Mutating a minibinder against a BcpO-related WXXGXW repeat protein

The starting design is a 67-residue minibinder whose three helices rest against the strands and loops of a BcpO-related WXXGXW repeat protein from Pseudomonadota. All structures and binding outcomes here come from computer predictions, not measurements.

Target sequence, possibly one domain of the protein: MRIQIAIGALTLAAAAALAPRASEARVYVNVDIAPPPPRVVVVPDPRPGYEWAPGYWYWNGAYHRHYWHDGYWIRARAGHHWVGAHWEPYGPRWRYVPGYWQ

Starting binder sequence: GLDDFDPADVAWLSGLSRDRLLGQRRMYVRARRQHAETGLDPAYFRENNEEMAVEIALIERILAERA

In silico complex, binder last:
């Protein structure tokens, strides 16, 4: 099953592939509804070689609401720090930012 | 066998109770399902999902050896 989140704006930028335009822009989830506050959960005891990736809200388009993604262990990368997934204001809406190494 | 896994992971997970192992396994299984629910390109999660699958496999091996 293909799950496509279409961004409504089309550009005249160069098209790639068979789709009308390969804008190179990543598909972002933008929503009108602010995420709830992060849940207060117990952070587990330290695990050697791992960082705790905190839980976060994600948008479930099928149910039109934010769902909670539990935290989990992620393998540490020397010299880096995991920045957990979160939402940022984006004009009158909210934009999802997936987790990444900083 | 357990020799196929990272020794540090084996040591840490083997020290957990059955309930904690089951909880960890459930957490990873649920996290992988939730990645699909985000609607983002599955490739974004590929490395993380693969690492979680290894953790699930290790947990299942430890539980099987305790049975």
């Amino acid at each position: 099953m293909r799950i496509q989140i279409a961004i409504g704006a089309l550009t005249l930028a160069a098209a790639a592939a068979l789709a009308p335009r390969a804008s190179e822009a990543r598909v972002y989830v933008n929503v009108d509804i602010a995420p709830p506050p992060p849940r207060v959960v117990v952070v587990p005891d330290p695990r050697p070689g791992y960082e705790w990736a905190p839980g976060y809200w994600y948008w479930n388009g099928a149910y039109h609401r934010h769902y909670w993604h539990d935290g989990y262990w992620i393998r540490a990368r020397a010299g880096h720090h995991w920045v957990g997934a979160h939402w940022e204001p984006y004009g009158p809406r909210w934009r999802y930012v997936p987790g990444y190494w900083q | 066998g357990l020799d196929d896994f990272d020794p540090a992971d084996v040591a840490w997970l083997s020290g957990l109770s059955r309930d904690r192992l089951l909880g960890q396994r459930r957490m990873y299984v649920r996290a992988r399902r939730q990645h699909a629910e985000t609607g983002l390109d599955p490739a974004y999660f590929r490395e993380n999902n693969e690492e979680m699958a290894v953790e699930i496999a290790l947990i299942e091996r430890i539980l099987a050896e305790r049975a």

At one end of the interface, binder Asp6, Asp9 and Glu55 form an acidic cluster around target Arg47, Tyr50 and Arg75, with binder Trp12 lying against target Arg47 and Pro48. In the middle, binder Met27 and Met52 meet target Tyr72. At the other end, binder Gln34, His35 and Glu37 engage the patch around target Tyr58 and His69, and the following loop reaches target Pro98. Every mutation is in the binder, and each variant is built on and compared with the best design so far, the current lead.

The combination Q24F, N48R and M52F is predicted to improve binding. On binder helix 2, Phe24 rests against target Trp73, which glutamine only grazed. On helix 3, binder Arg48 trades a hydrogen bond to target Tyr72 for packing against target Ile74 and Trp82, while binder Phe52 takes over methionine's contact with that tyrosine. Aromatic rings plausibly suit this aromatic surface, but the pose shifts too, and no single mutation can take the credit. This variant becomes the current lead.

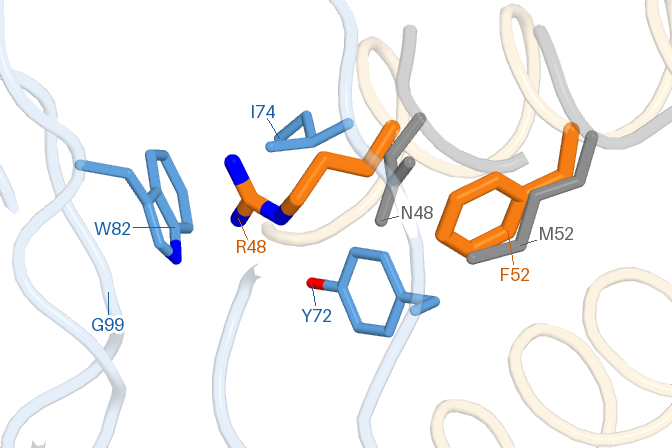
N48R and M52F, with old side chains in gray, new ones in orange, and target Tyr72, Ile74 and Trp82 in blue. Dashes in these pictures mark polar contacts in a single prediction; the discussion ignores those that don't recur across predictions.

Together, F24Y, Y44R and E51S are expected to hurt. The binder shifts, and its residue 24 leaves target Trp73 to hydrogen-bond with target Asp45. On helix 3, binder Arg44 exchanges tyrosine's packing against target Glu24 and Val27 for a hydrogen bond to the target Gly99 backbone, and binder Ser51 makes no lasting contact. Lost aromatic packing may be the cost. The lead stays as it is.

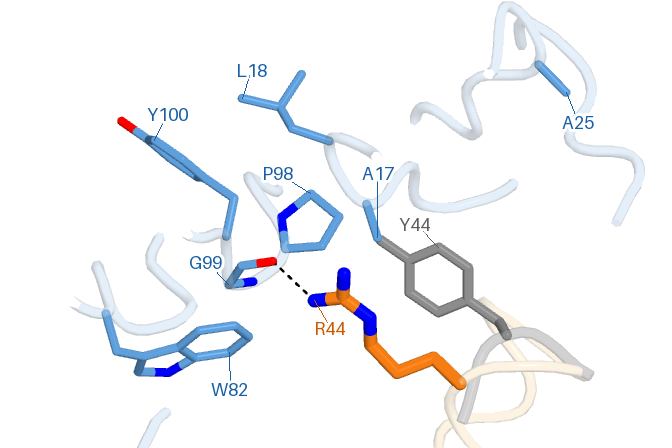
Y44R near target Trp82, Pro98, Gly99 and Tyr100.

Q34N, on helix 2, is predicted to diminish binding. Binder Gln34 hydrogen-bonds to target His69 and the backbone of target Trp68 and Asp70. Asparagine stays against His69 but bonds to target Tyr58 instead. One carbon shorter, it probably cannot reach the backbone, and glutamine is kept.

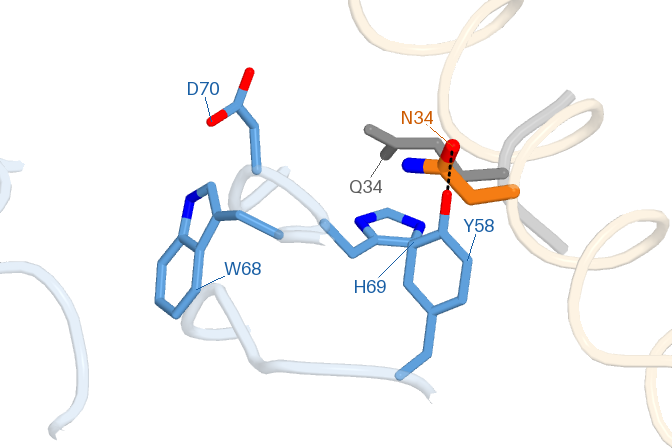
Q34N with target Tyr58, Trp68, His69 and Asp70.

On helix 1, W12Y is predicted to be harmless. Tyrosine covers target Arg47 and Pro48 as tryptophan does, and adds a hydrogen bond to the target Pro46 backbone. Either ring seems adequate in this lead, and with no clear gain the mutation is not adopted.

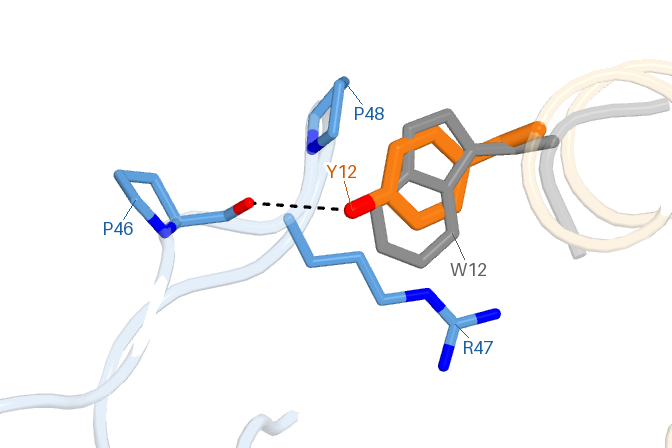
W12Y beside target Pro46, Arg47 and Pro48.

D6M, in the binder's opening loop, is expected to leave affinity about the same. The salt bridge to target Arg75 gives way to a glancing contact. That bridge may be dispensable because binder Asp9 and Glu55 also pair with the same arginine. The lead keeps its aspartate.

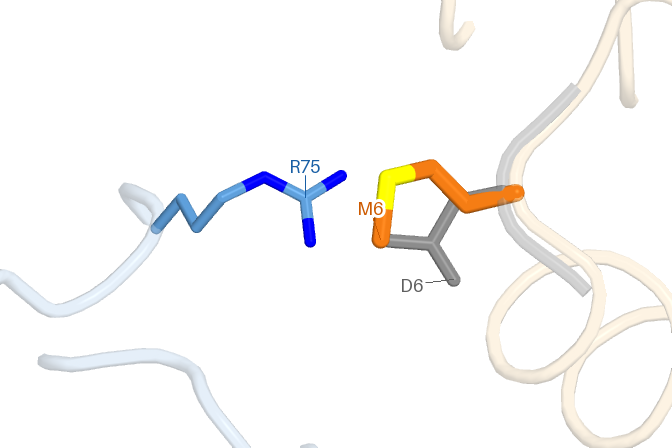
D6M next to target Arg75.

A variant with D9E, Y28W and E47F is predicted to impair binding severely. In the lead, binder Asp9 pairs with target Arg47 and Arg75, binder Tyr28 hydrogen-bonds to target Arg47 and the Trp73 backbone, and binder Glu47 pairs with target Arg77. The variant cannot be placed reliably on the target, so disruption of these polar links is only a possible explanation. It is discarded.

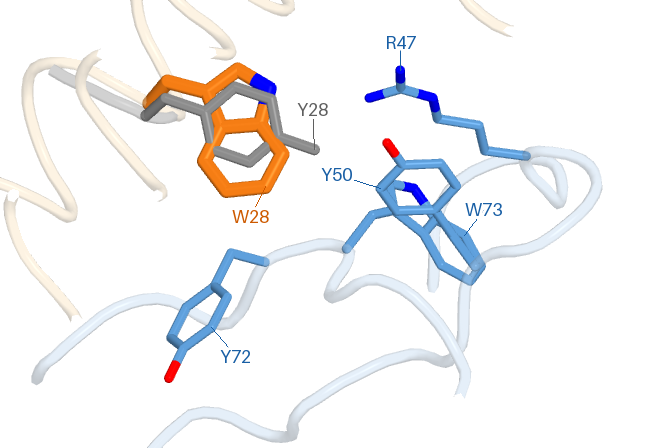
Y28W, with the variant laid onto the earlier design's pose, near target Arg47, Tyr50, Tyr72 and Trp73.

Combining A31G, E47D and E51G is predicted to make little difference. Binder residue 31 loses its hold on target His69 and Tyr72, residue 47 its salt bridge to target Arg77, and residue 51 its faint contacts. The pose shifts, and new contacts, including binder Trp12 against target Trp73, may compensate. The lead is unchanged.

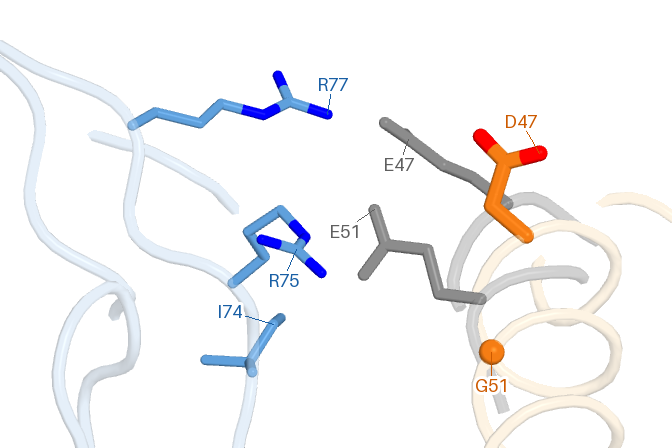
E47D and E51G with target Ile74, Arg75 and Arg77.

D9I, R20I and E55Q together are expected to reduce affinity greatly. Binder Arg20 only brushes target Asp45, but binder Asp9 and Glu55 each form salt bridges with target Arg47 and Arg75. Neutralizing both acids probably leaves those arginines poorly matched, although the modelled complex is too uncertain to show it. None of these mutations is kept.

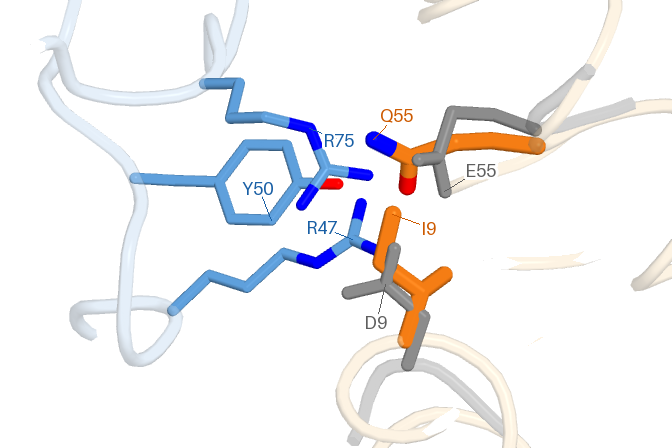
D9I and E55Q, with the variant laid onto the earlier design's pose, near target Arg47, Tyr50 and Arg75.

F24Y on its own is predicted to boost binding. The ring stays against target Trp73 and gains a hydrogen bond to it, so the hydroxyl appears to add a polar link without sacrificing that packing. Binder Trp12 also settles against target Trp73. This variant becomes the current lead. The same mutation belonged to an unfavorable trio earlier, which shows why a group's result cannot be assigned to each member.

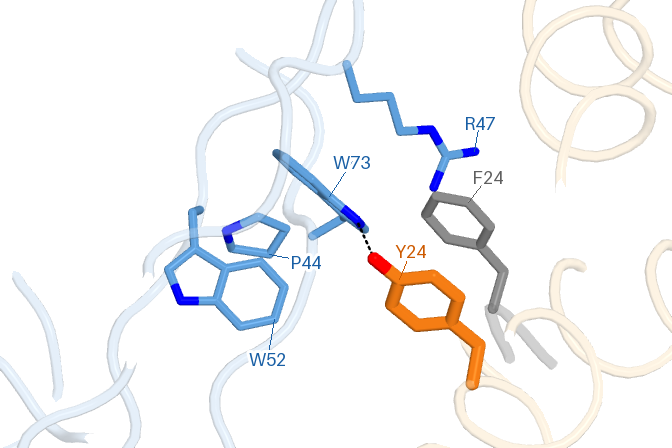
F24Y among target Pro44, Arg47, Trp52 and Trp73.

The set L13Q, E37L and E55A is predicted to be very harmful. Binder Leu13 has only marginal contact with target Arg47, whereas binder Glu55 forms a salt bridge with it and binder Glu37 hydrogen-bonds to target Tyr58 and Asn60. Alanine and leucine side chains cannot make such bonds. No dependable pose emerges to confirm the cause, and the lead stands.

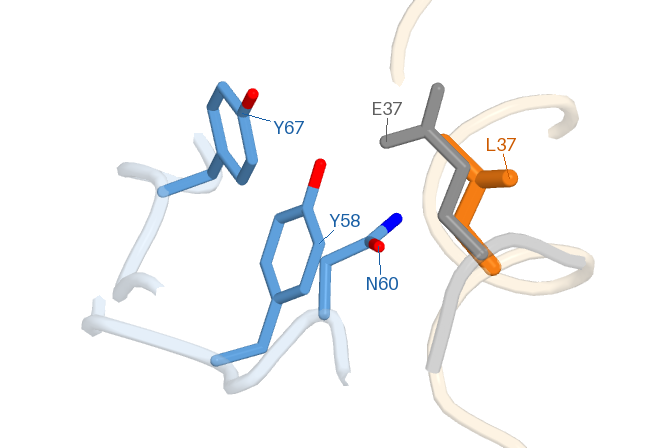
E37L near target Tyr58, Asn60 and Tyr67.

F52W, on helix 3, is expected to reduce affinity. Tryptophan still lies against target Tyr72, but the lead's hydrogen bonds from binder Arg48 to that tyrosine and from binder Gln34 to target Tyr58 disappear. The larger ring may nudge its neighbors out of place, and phenylalanine stays.

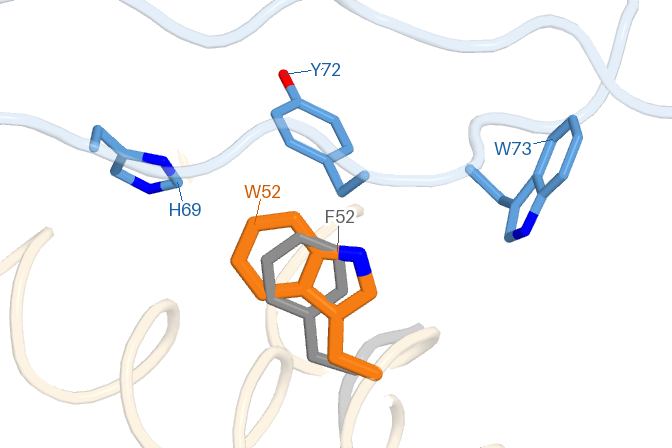
F52W with target His69, Tyr72 and Trp73.

Introducing W12Y, Q34F and L40Y is expected to hurt badly. Binder residue 12 loses contact with target Trp73. Binder Phe34 lies among target Tyr58, Tyr67 and His69 but lacks glutamine's hydrogen bonds to Tyr58 and the Trp68 backbone, while binder Tyr40 keeps leucine's partners. Extra aromatic contact seemingly fails to repay the losses, and the variant is dropped.

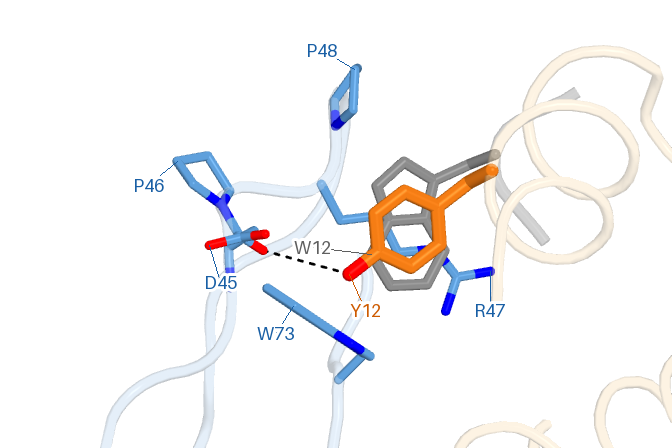
W12Y near target Asp45, Pro46, Arg47 and Trp73.

F52Y is predicted to diminish binding sharply. The ring still meets target Tyr72, and elsewhere binder Gln34 loses its hydrogen bond to target Tyr58. These contacts do not explain so large an effect. Burying a hydroxyl without a partner is one possible cost. The lead retains phenylalanine.

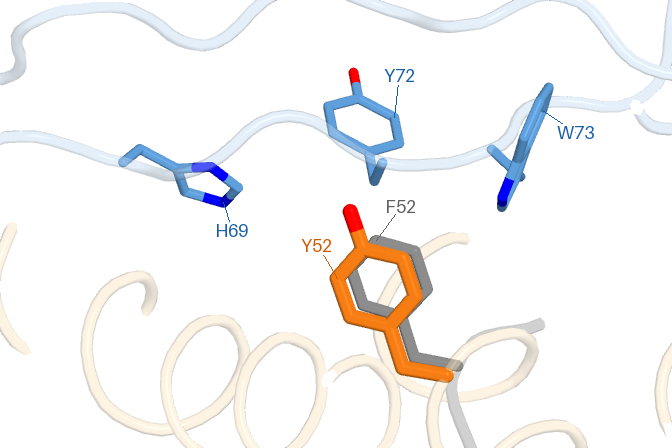
F52Y beside target His69, Tyr72 and Trp73.

Y24I is predicted to be harmful. Isoleucine preserves packing against target Trp73 but cannot hydrogen-bond to it. Since phenylalanine also fares worse than tyrosine here, the hydroxyl probably matters, and binder Tyr24 is kept.

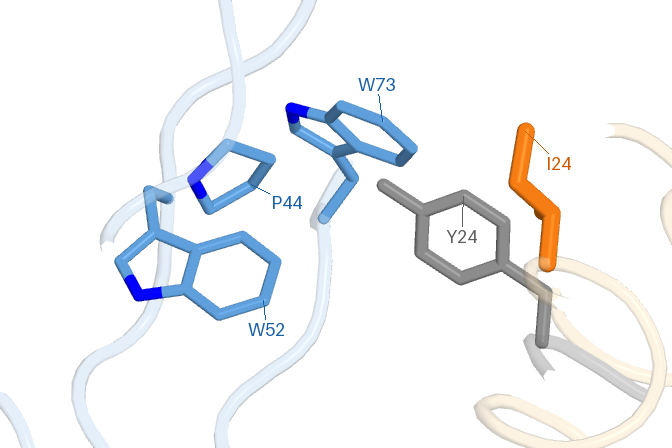
Y24I with target Pro44, Trp52 and Trp73.

On helix 2, H35W is expected to reduce affinity substantially. Tryptophan keeps histidine's hydrogen bond to target His69 and even adds packing against it, so the contacts offer no explanation. More contact need not mean a better design, and histidine remains.

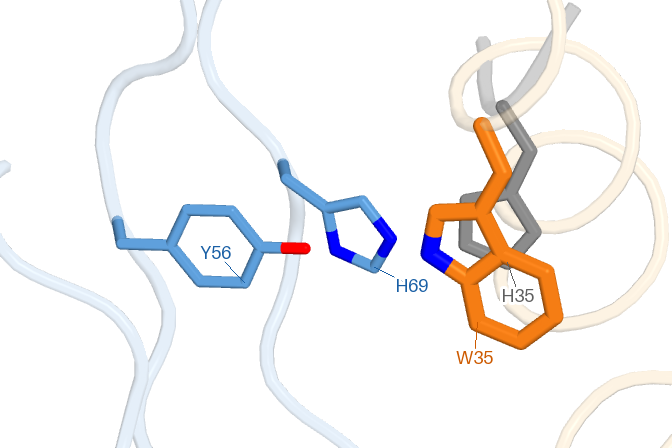
H35W near target Tyr56 and His69.

The helix 3 mutations F45L, E47V and R48K are together predicted to impair binding greatly. Binder residue 45 loses a light touch on target Tyr56, and residue 47 its salt bridge to target Arg77. Binder Lys48 lies against target Tyr72 without arginine's hydrogen bond, and binder Tyr24 separates from target Trp73. An earlier variant tolerated losing the same salt bridge, so the other losses are likelier causes. The set is not carried forward.

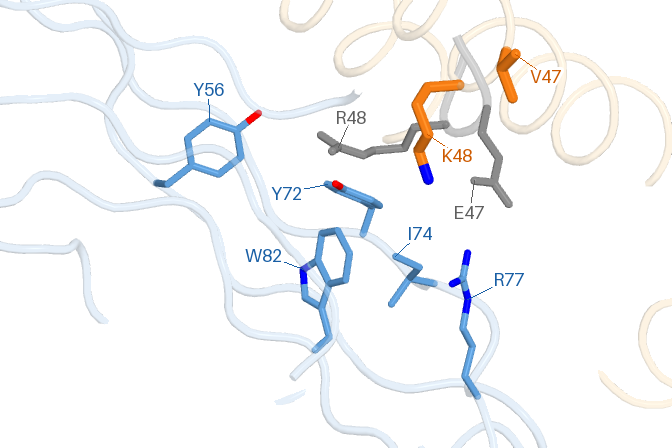
R48K and E47V with target Tyr72, Ile74, Arg77 and Trp82.

W12Y alone, now in the lead carrying Tyr24, is expected to hurt. Tyrosine covers target Arg47 and Pro48 but gives up tryptophan's contacts with target Trp73 and the Pro46 backbone, and binder Tyr24 loses its hydrogen bond to target Trp73. The same mutation was neutral alongside binder Phe24, which suggests that binder Trp12 and Tyr24 cooperate. Tryptophan stays.

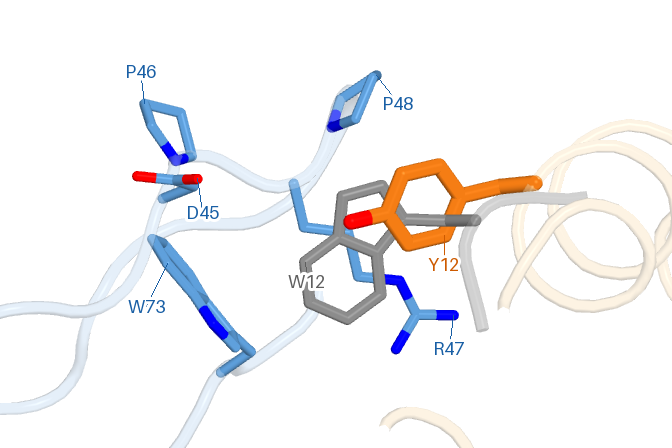
W12Y among target Pro46, Arg47, Pro48 and Trp73.

P42I, in the loop between helices 2 and 3, is expected to enhance affinity. Proline has no consistent contact with the target, whereas isoleucine nestles against target Tyr28 and Pro98. Nearby, binder Tyr44 gains contact with target Trp82 and a hydrogen bond to target Tyr72, as binder Arg48 loses its own. The added nonpolar packing plausibly outweighs the lost contacts, and this variant becomes the current lead.

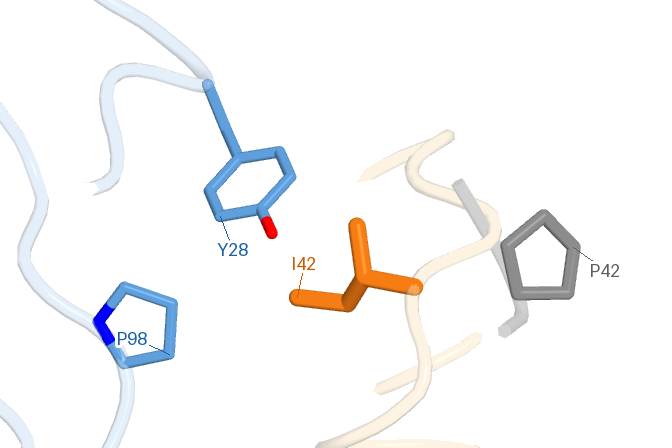
P42I, with the old binder laid onto the new pose, beside target Tyr28 and Pro98.

D9G, on helix 1, is predicted to impair binding. Aspartate's salt bridges to target Arg47 and Arg75 and its hydrogen bond to target Tyr50 give way to a backbone hydrogen bond to Arg47. Binder Asp6 also loses its bridge to target Arg75. This supports an anchoring role for binder Asp9, which is retained.

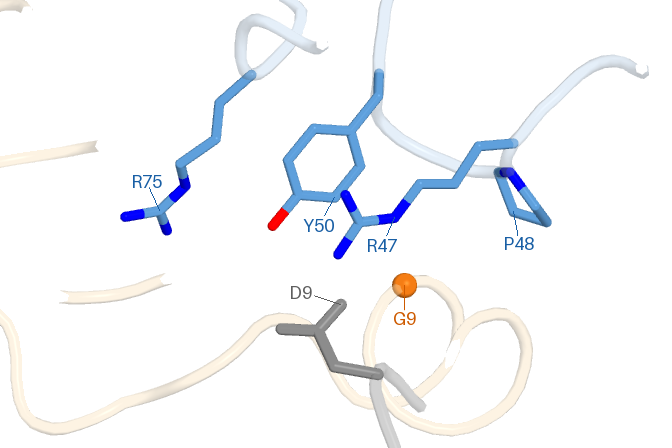
D9G with target Arg47, Pro48, Tyr50 and Arg75.

The best design overall carries Q24Y, P42I, N48R and M52F relative to the start. It is predicted to bind far better, and its interface is modelled with confidence.

Final binder sequence: GLDDFDPADVAWLSGLSRDRLLGYRRMYVRARRQHAETGLDIAYFRERNEEFAVEIALIERILAERA

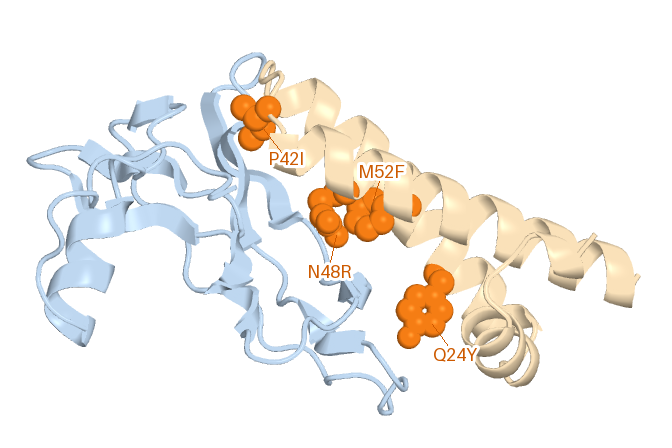
The whole final complex, with the target in pale blue, the binder in pale orange and the side chains that differ from the start as orange spheres.

The predictions favor a binder that meets target Arg47 and Arg75 with acids. The evidence is clearest for binder Asp9, since Glu55 changes only in combinations and Asp6 is replaceable. Around target Trp73, they favor binder Trp12 together with Tyr24, which supplies both a ring and a hydrogen bond. Against target Tyr72, binder position 52 does better with phenylalanine than with tryptophan or, especially, tyrosine. Binder Arg48 sits alongside, though its own contribution is never isolated.

Near target Tyr58 and His69, the predictions favor keeping binder Gln34 for its reach to the target backbone, along with His35 and, less certainly, Glu37. At binder position 42, they favor a nonpolar isoleucine that reaches target Tyr28 and Pro98. The binder changes to avoid are stripping the acidic cluster, shortening residue 34, putting tryptophan at 35, and swapping one aromatic ring for another on the assumption that they are equivalent.